How does a nanobody grip a surface where oily side chains sit among charged ones? This site, on an AAA domain-containing protein from Bacteroidota, spreads leucines, isoleucines and tyrosines across helices, a strand and loops, with acidic groups close by. Covering nonpolar atoms is generally favorable, but polar groups that lose their water need new partners.

Target: MIQRLIKNNLEQALFKGKTILLIGPRQVGKTTLIKEILSGVDYLFLDGDDPLIRTYLNSPNTKEIETIIGQAKVIFIDEAQRIENIGLTAKIIHDQFKDVQLILSGSSALELKTNTHEPLTGRKWIYWSKLVLPHFWW

Starting nanobody: EVQLVESGGGLVQTGGSLRLSCTASGSLSRFNLMGWYRQVPGTQYELVAGISLLLTTNYEDSVKGRFTISRDNAKNTLYLQMNSLKPEDTGMYYCAGGYAGATGLSWGQGTQVTVSS

Predicted starting complex, target first:
């Protein structure tokens, strides 16, 4: 029930010119929710738990980001706090690839990393999945 | 779904060389990022080497100067040239890659590399 309310809000946020941040603890269902919203959409999934993903998203230039994105119009980066320079990477995607919807999910550390680049603060929607909240259901 | 198949593993003496190959069932150029992982049984997977579509490479410190990752889109194949092999290089080696529309990395089945003293 509450997951449906967050789902509706996230669906309405798609392609509105802002990066979407979904913040919450591991295993509260953030990944599943976003993949459900993107059902039937061709998206690029990048898992920040994967060392290959962290390695190539850590300090990319615009040309590397262009290559990683390829033809994708939706990019979902999960556990994005594990990527050292994710705030800068997200800013480049937002500023340079305006037809691409970026979605980041992760822990509260992700919010801090995306605030270290002040201009990104006006470029994102933040959702706290703890309000959807497995821990108030058990 | 694009499948990945590794080959070229085997038994080799310390100081020897092996070349691993990874062939994609579709076009290799669909993979934006690719890499070789390895695992010693009972341990976590570790990234050995990675390569982007722009051919930018990255290597784990313990293999730098000994291993070379490369991709040949015309042959639809990813390679790992392993030189100066050591017993600690023993493990199961996996090819992995990411592409649009995938729900995660695509993984091969693995190829065993055993380095004897």
């Amino acid at each position: 029930m509450i997951q449906r309310l967050i789902k509706n809000n996230l669906e309405q946020a798609l392609f509105k010119g802002k990066t979407i941040l979904l913040i919450g603890p591991r295993q509260v269902g953030k990944t599943t929710l976003i993949k459900e919203i993107l059902s039937g959409v061709d998206y690029l999934f990048l898992d920040g738990d994967d060392p290959l993903i962290r390695t190539y998203l850590n300090s990319p230039n615009t040309k590397e980001i262009e290559t990683i994105i390829g033809q994708a119009k939706v990019i979902f980066i999960d556990e994005a706090q594990r990527i050292e320079n994710i705030g800068l990477t997200a800013k480049i995607i937002h500023d340079q690839f305006k037809d691409v919807q970026l979605i980041l999910s992760g822990s509260s550390a992700l919010e801090l990393k995306t605030n270290t680049h002040e201009p990104l603060t006006g470029r994102k929607w933040i959702y706290w999945s703890k309000l959807v909240l497995p821990h108030f259901w058990w | 779904e694009v499948q990945l198949v590794e080959s070229g593993g085997g038994l080799v003496q310390t100081g020897g060389s092996l070349r691993l190959s990874c062939t994609a069932s579709g076009s290799l150029s669909r993979f934006n990022l690719m890499g070789w992982y390895r695992q010693v049984p009972g341990t976590q997977y570790e990234l050995v080497a990675g390569i982007s579509l722009l051919l930018t490479t990255n290597y784990e410190d313990s293999v730098k100067g000994r291993f070379t990752i490369s991709r040949d889109n015309a042959k639809n194949t990813l390679y790992l040239q392993m030189n100066s092999l050591k017993p600690e290089d023993t493990g199961m080696y996996y090819c992995a890659g990411g592409y649009a529309g995938a729900t995660g990395l695509s993984w091969g089945q693995g190829t065993q590399v055993t380095v004897s003293s």

All structures here are computed, and every binding outcome is predicted from them rather than measured. Numbering runs sequentially along each chain, without an antibody scheme. Each variant is made from the baseline, the best design so far, which is initially the starting nanobody.

## Variant 1: S52K+T56K

In the binder's CDR2 loop, S52 and T56 both rest against target Y56 and hydrogen-bond to target E64. Is S52K+T56K bad news for binding?

Result: Yes, predicted binding suffers badly, and no reliable complex emerges. Lysine could complement E64's charge, but two long side chains may not fit where short hydroxyl-bearing ones sit.

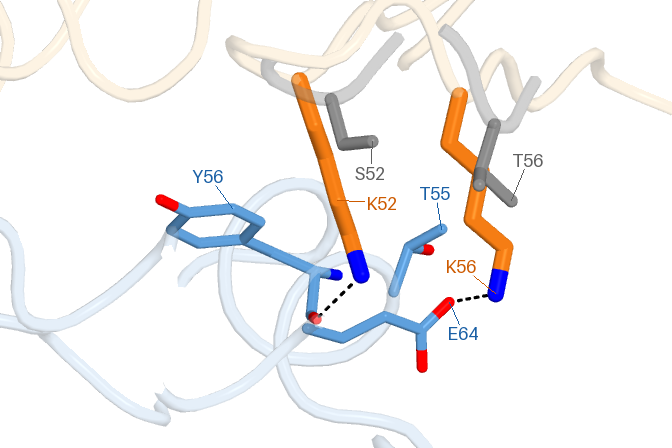
S52K+T56K near target T55, Y56 and E64, with old side chains in gray, new ones in orange and target residues in blue. Here and below, any dashes link polar atoms that lie close in one sampled model; some don't hold up in repeat predictions, and the text doesn't count them.

## Variant 2: S52T+L53I

Binder S52 contacts target Y56 and E64, while its neighbor L53 leans on target T67. Is S52T+L53I worth synthesizing for tighter binding?

Result: No, it is predicted to bind far worse, with no dependable placement. Both mutations add branching next to the backbone, which may crowd the loop.

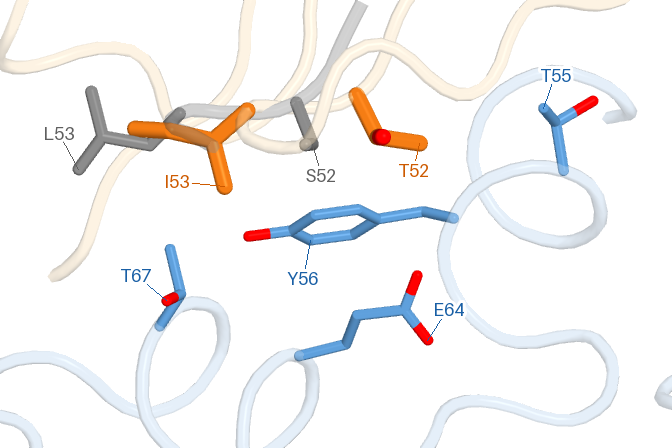
S52T+L53I beside target T55, Y56, E64 and T67.

## Variant 3: G50F+G104I

Binder G50 hydrogen-bonds through its backbone to target Y56, and G104 in CDR3 grazes target F45. Is binding gained or reduced with G50F+G104I?

Result: Sharply reduced, in the prediction. The pose is uncertain, but either glycine may provide space or a backbone shape that a bulky residue cannot.

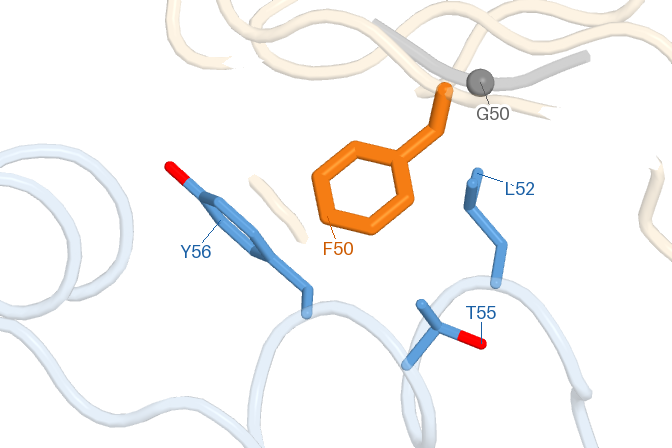
G50F with target L52, T55 and Y56.

## Variant 4: G35W+L105N

Binder G35 only brushes target L52, and binder L105 lies against target D50. True or false: G35W+L105N binds less well than the baseline.

Result: True, predicted binding is much weaker, and the new contacts cannot be trusted. Tryptophan may be too large, or asparagine may replace leucine's packing poorly.

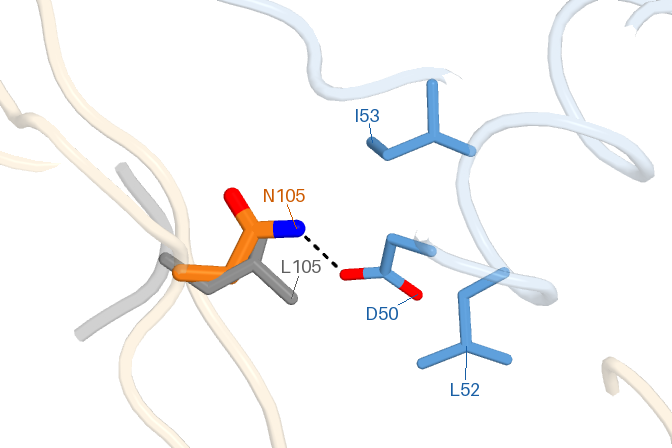
L105N near target D50, L52 and I53.

## Variant 5: L54F+T103N

Binder L54 covers target K63, E64 and T67, and the backbone of binder T103 hydrogen-bonds to target K35. Does L54F+T103N outperform the baseline?

Result: No, it is predicted to underperform by a wide margin. With no credible pose, contacts cannot explain why.

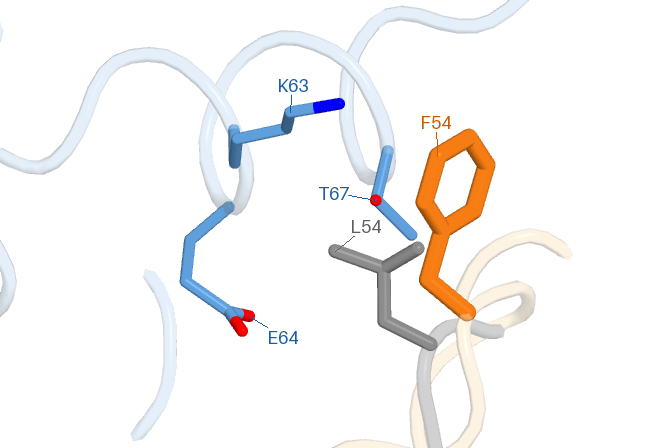
L54F beside target K63, E64 and T67.

## Variant 6: T56F+T57D

Binder T56 hydrogen-bonds to target E64 and Y56, while binder T57 scarcely reaches that tyrosine. Is T56F+T57D bad news for binding?

Result: Yes, computed binding falls steeply, and the binder's position is unresolved. Phenylalanine lacks threonine's hydroxyl, and aspartate adds negative charge to a loop facing E64. Either could hurt.

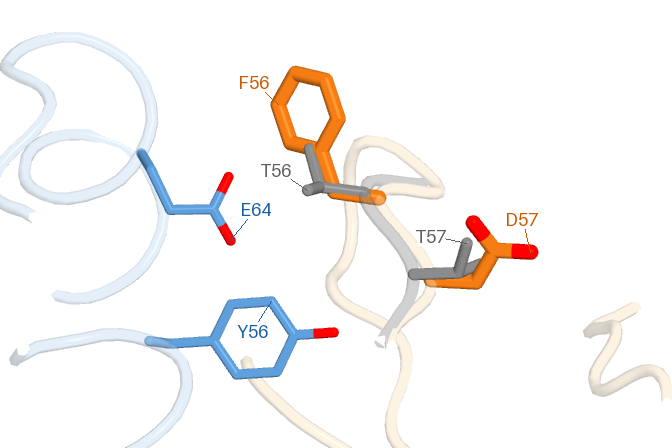
T56F+T57D with target Y56 and E64.

## Variant 7: N32M+Y99R+T103R

Binder N32 touches target I68 and hydrogen-bonds to its backbone. In CDR3, Y99 skims target L44, and T103 bonds through its backbone to target K35. Is N32M+Y99R+T103R worth making for tighter binding?

Result: Likely yes. Predicted binding improves, and this becomes the baseline. M32 nestles against target T67 and I68, R103 lies on target Y43, and R99 still only skims L44. The added packing may outweigh the lost hydrogen bonds, including one between the backbones of binder G101 and target Y43, but no single mutation can be credited.

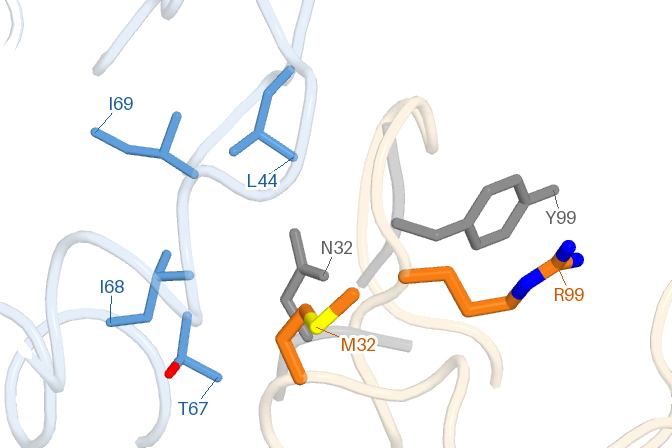
N32M+Y99R near target L44, T67, I68 and I69.

## Variant 8: G104Y+L105V

Binder G104 lightly contacts target F45, and binder L105 rests on target D50. Does G104Y+L105V raise or lower binding?

Result: It lowers predicted binding greatly, leaving no convincing complex. Tyrosine may disturb the shape of CDR3, or valine may fall short of leucine's reach.

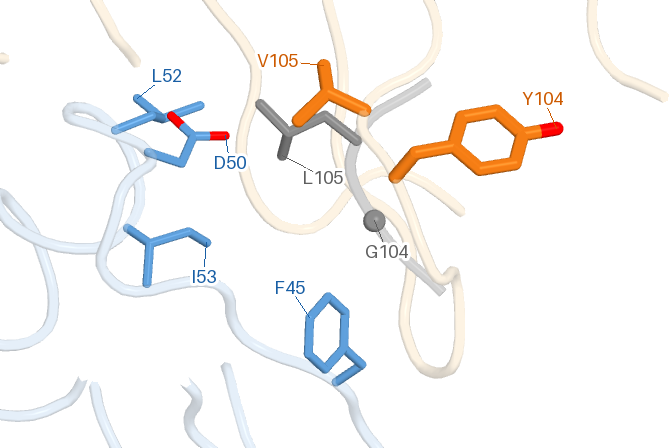
G104Y+L105V with target F45, D50, L52 and I53.

## Variant 9: L33V+T56V

Binder L33 sits among target L52, Y56 and I68, while binder T56 hydrogen-bonds to target Y56 and E64. True or false: L33V+T56V weakens binding relative to the baseline.

Result: True, predicted binding drops. V33 keeps target L52 and Y56 but loses I68. V56 still touches E64 but cannot hydrogen-bond to it, having a methyl in place of the hydroxyl. Either loss could explain the decline.

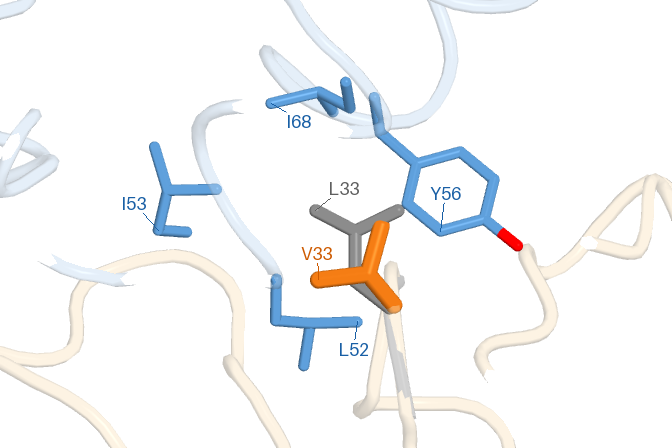
L33V beside target L52, I53, Y56 and I68.

## Variant 10: G50M+T56Q+L105R

Binder G50 and T56 both hydrogen-bond to target Y56, T56 also engages target E64, and binder L105 meets target D50. Does G50M+T56Q+L105R outperform the baseline?

Result: No, it is predicted to do far worse, without a trustworthy pose. Arginine could in principle pair with D50, but three larger side chains may overfill the interface.

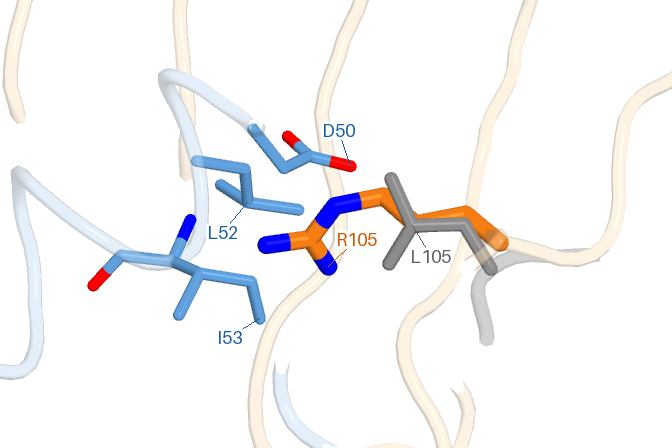
L105R, overlaid on the baseline pose, with target D50, L52 and I53.

## Variant 11: N58H+G98L

Binder N58 touches target T55 and makes a backbone hydrogen bond to target Y56. Binder G98 has no consistent target contact. Is N58H+G98L bad news for binding?

Result: No, good news: predicted binding rises, and both mutations join the baseline. H58 keeps the T55 contact without the hydrogen bond, while L98 reaches target L46. That new hydrophobic contact is a plausible source of the gain, though it is not tested alone.

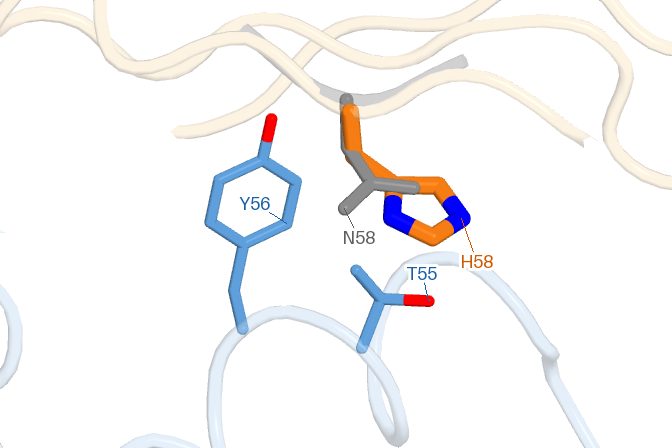
N58H near target T55 and Y56.

## Variant 12: L33I+H58N

Binder L33 contacts target L52, Y56 and I68, and binder H58 rests on target T55. Is L33I+H58N worth synthesizing for tighter binding?

Result: Probably not. Predicted binding is about the same, so the baseline stays. Both new residues keep the same partners, suggesting that isoleucine can stand in at binder position 33 and that histidine is not essential at 58.

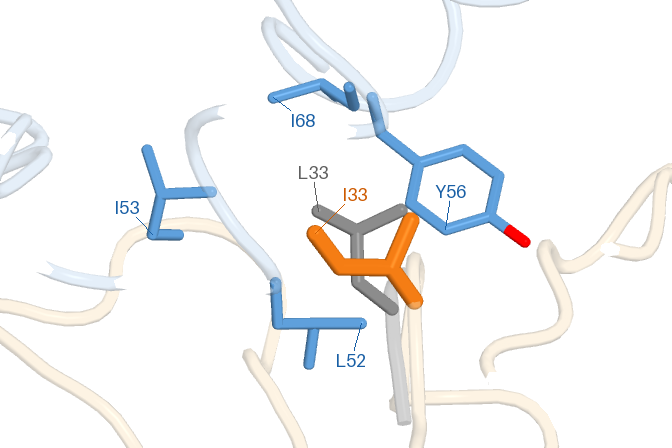
L33I with target L52, I53, Y56 and I68.

## Variant 13: G35L+L53Y+T56I

Binder G35 grazes target L52, binder L53 touches target T67, and binder T56 bonds to target Y56 and E64. Is binding gained or reduced with G35L+L53Y+T56I?

Result: Predicted binding is heavily reduced, and no clear docking arrangement appears. Added bulk or the missing hydroxyl at binder position 56 may be responsible.

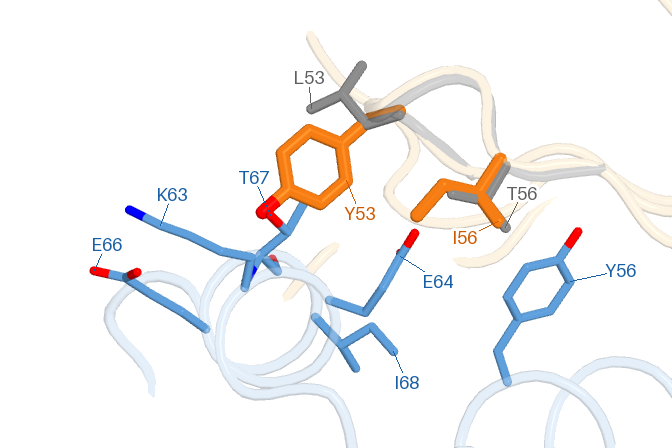
L53Y+T56I, overlaid on the baseline pose, with target Y56, K63, E64, E66, T67 and I68.

## Variant 14: L54N+T57L+H58Y

Binder L54 now lies against target K63 and E64, binder T57 brushes target Y56, and binder H58 meets target T55. True or false: L54N+T57L+H58Y binds less well than the baseline.

Result: False, it is predicted to bind about as well, and the baseline is kept. N54 retains the packing and adds hydrogen bonds to target E64 and T67, while L57 and Y58 keep their predecessors' contacts. The new bonds may only repay the cost of stripping water from asparagine.

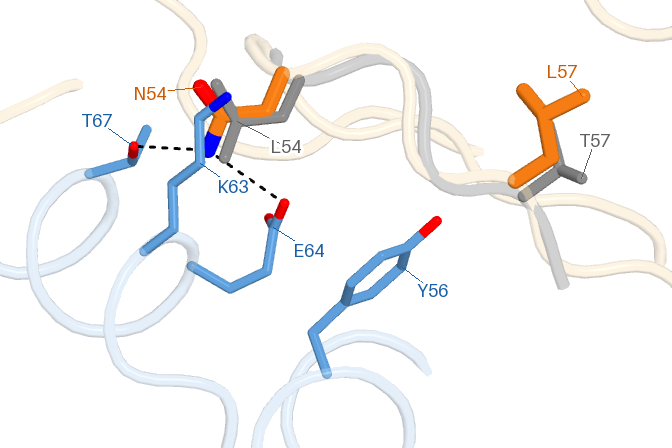
L54N+T57L beside target Y56, K63, E64 and T67.

## Variant 15: M32R+L33I+R103D

Binder M32 touches target T67 and I68, and binder L33 touches target L52, Y56 and I68. Binder R103 lies on target Y43 and now hydrogen-bonds to the backbone of target V41. Does M32R+L33I+R103D outperform the baseline?

Result: No, they are predicted to perform alike, so the baseline stands. R32 touches I68 and bonds to its backbone, I33 trades I68 for target I53, and D103 forms a salt bridge with target K35. Binder L98 and L105 pick up target I53 and L52, respectively, but binder A102 loses its backbone bond to target F45. Gains and losses appear to cancel.

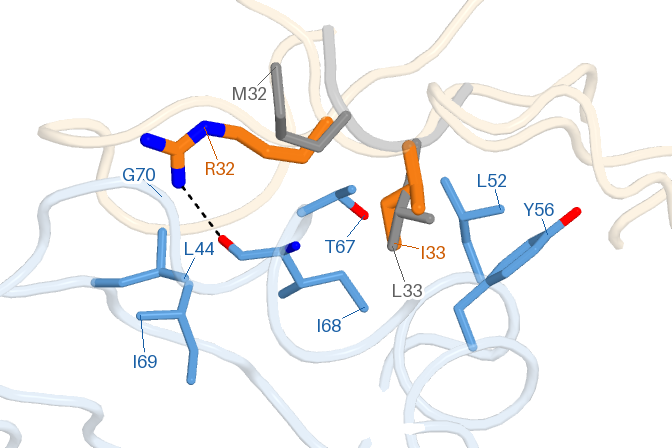
M32R+L33I with target L44, L52, Y56 and T67 through G70.

## Variant 16: S52T+L105D

Binder S52 touches target Y56 and hydrogen-bonds to target E64, while binder L105 sits against target D50. Is S52T+L105D bad news for binding?

Result: Yes, predicted binding suffers severely. T52 keeps Y56 but loses the E64 bond, and D105 places a negative charge beside D50. Among other shifts, binder Y37 leaves target L52 to bond with D50. Charge repulsion and the lost E64 bond may both contribute.

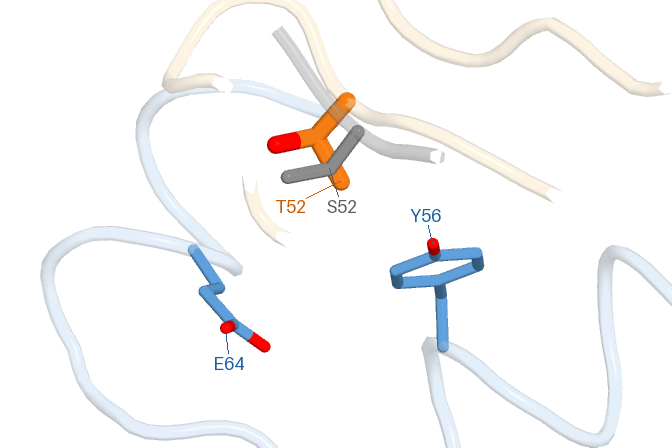
S52T near target Y56 and E64.

## What this target wants

The best design is variant 11, carrying N32M+N58H+G98L+Y99R+T103R. It is predicted to bind far better than the start, with a confidently modelled interface.

Final nanobody: EVQLVESGGGLVQTGGSLRLSCTASGSLSRFMLMGWYRQVPGTQYELVAGISLLLTTHYEDSVKGRFTISRDNAKNTLYLQMNSLKPEDTGMYYCAGLRAGARGLSWGQGTQVTVSS

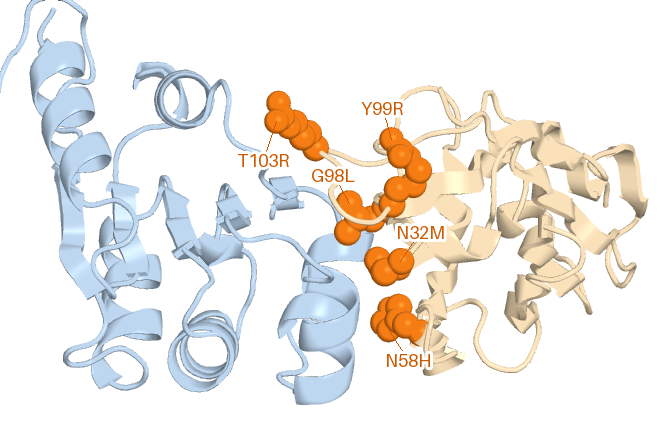
The final complex, with the target pale blue, the binder pale orange and side chains that differ from the start as orange spheres.

The predictions favor a compact CDR2 around target Y56 and E64. Binder G50, I51 and T56 offer backbone hydrogen bonds to the tyrosine, while the small hydroxyl side chains of S52 and T56 engage the glutamate. Around them, hydrophobic packing is favored: binder L33 or isoleucine against target L52 and Y56, framework Y37 and L47 over target P51 and L52, binder L53 on target T67, and binder L105 beside target D50.

The predicted gains come with added packing, from binder M32 on target T67 and I68, binder L98 on target L46, and binder R103 on target Y43. Binder positions 32, 54, 58 and 103 accept quite different side chains in some combinations, so an extra hydrogen bond or salt bridge need not improve predicted binding.

The predictions disfavor variants that enlarge binder G35, G50 or G104, or replace binder S52, L53, T56 or L105, including one that puts an acid next to target D50. Because these mutations always come in combinations, each warning about a single position remains an inference.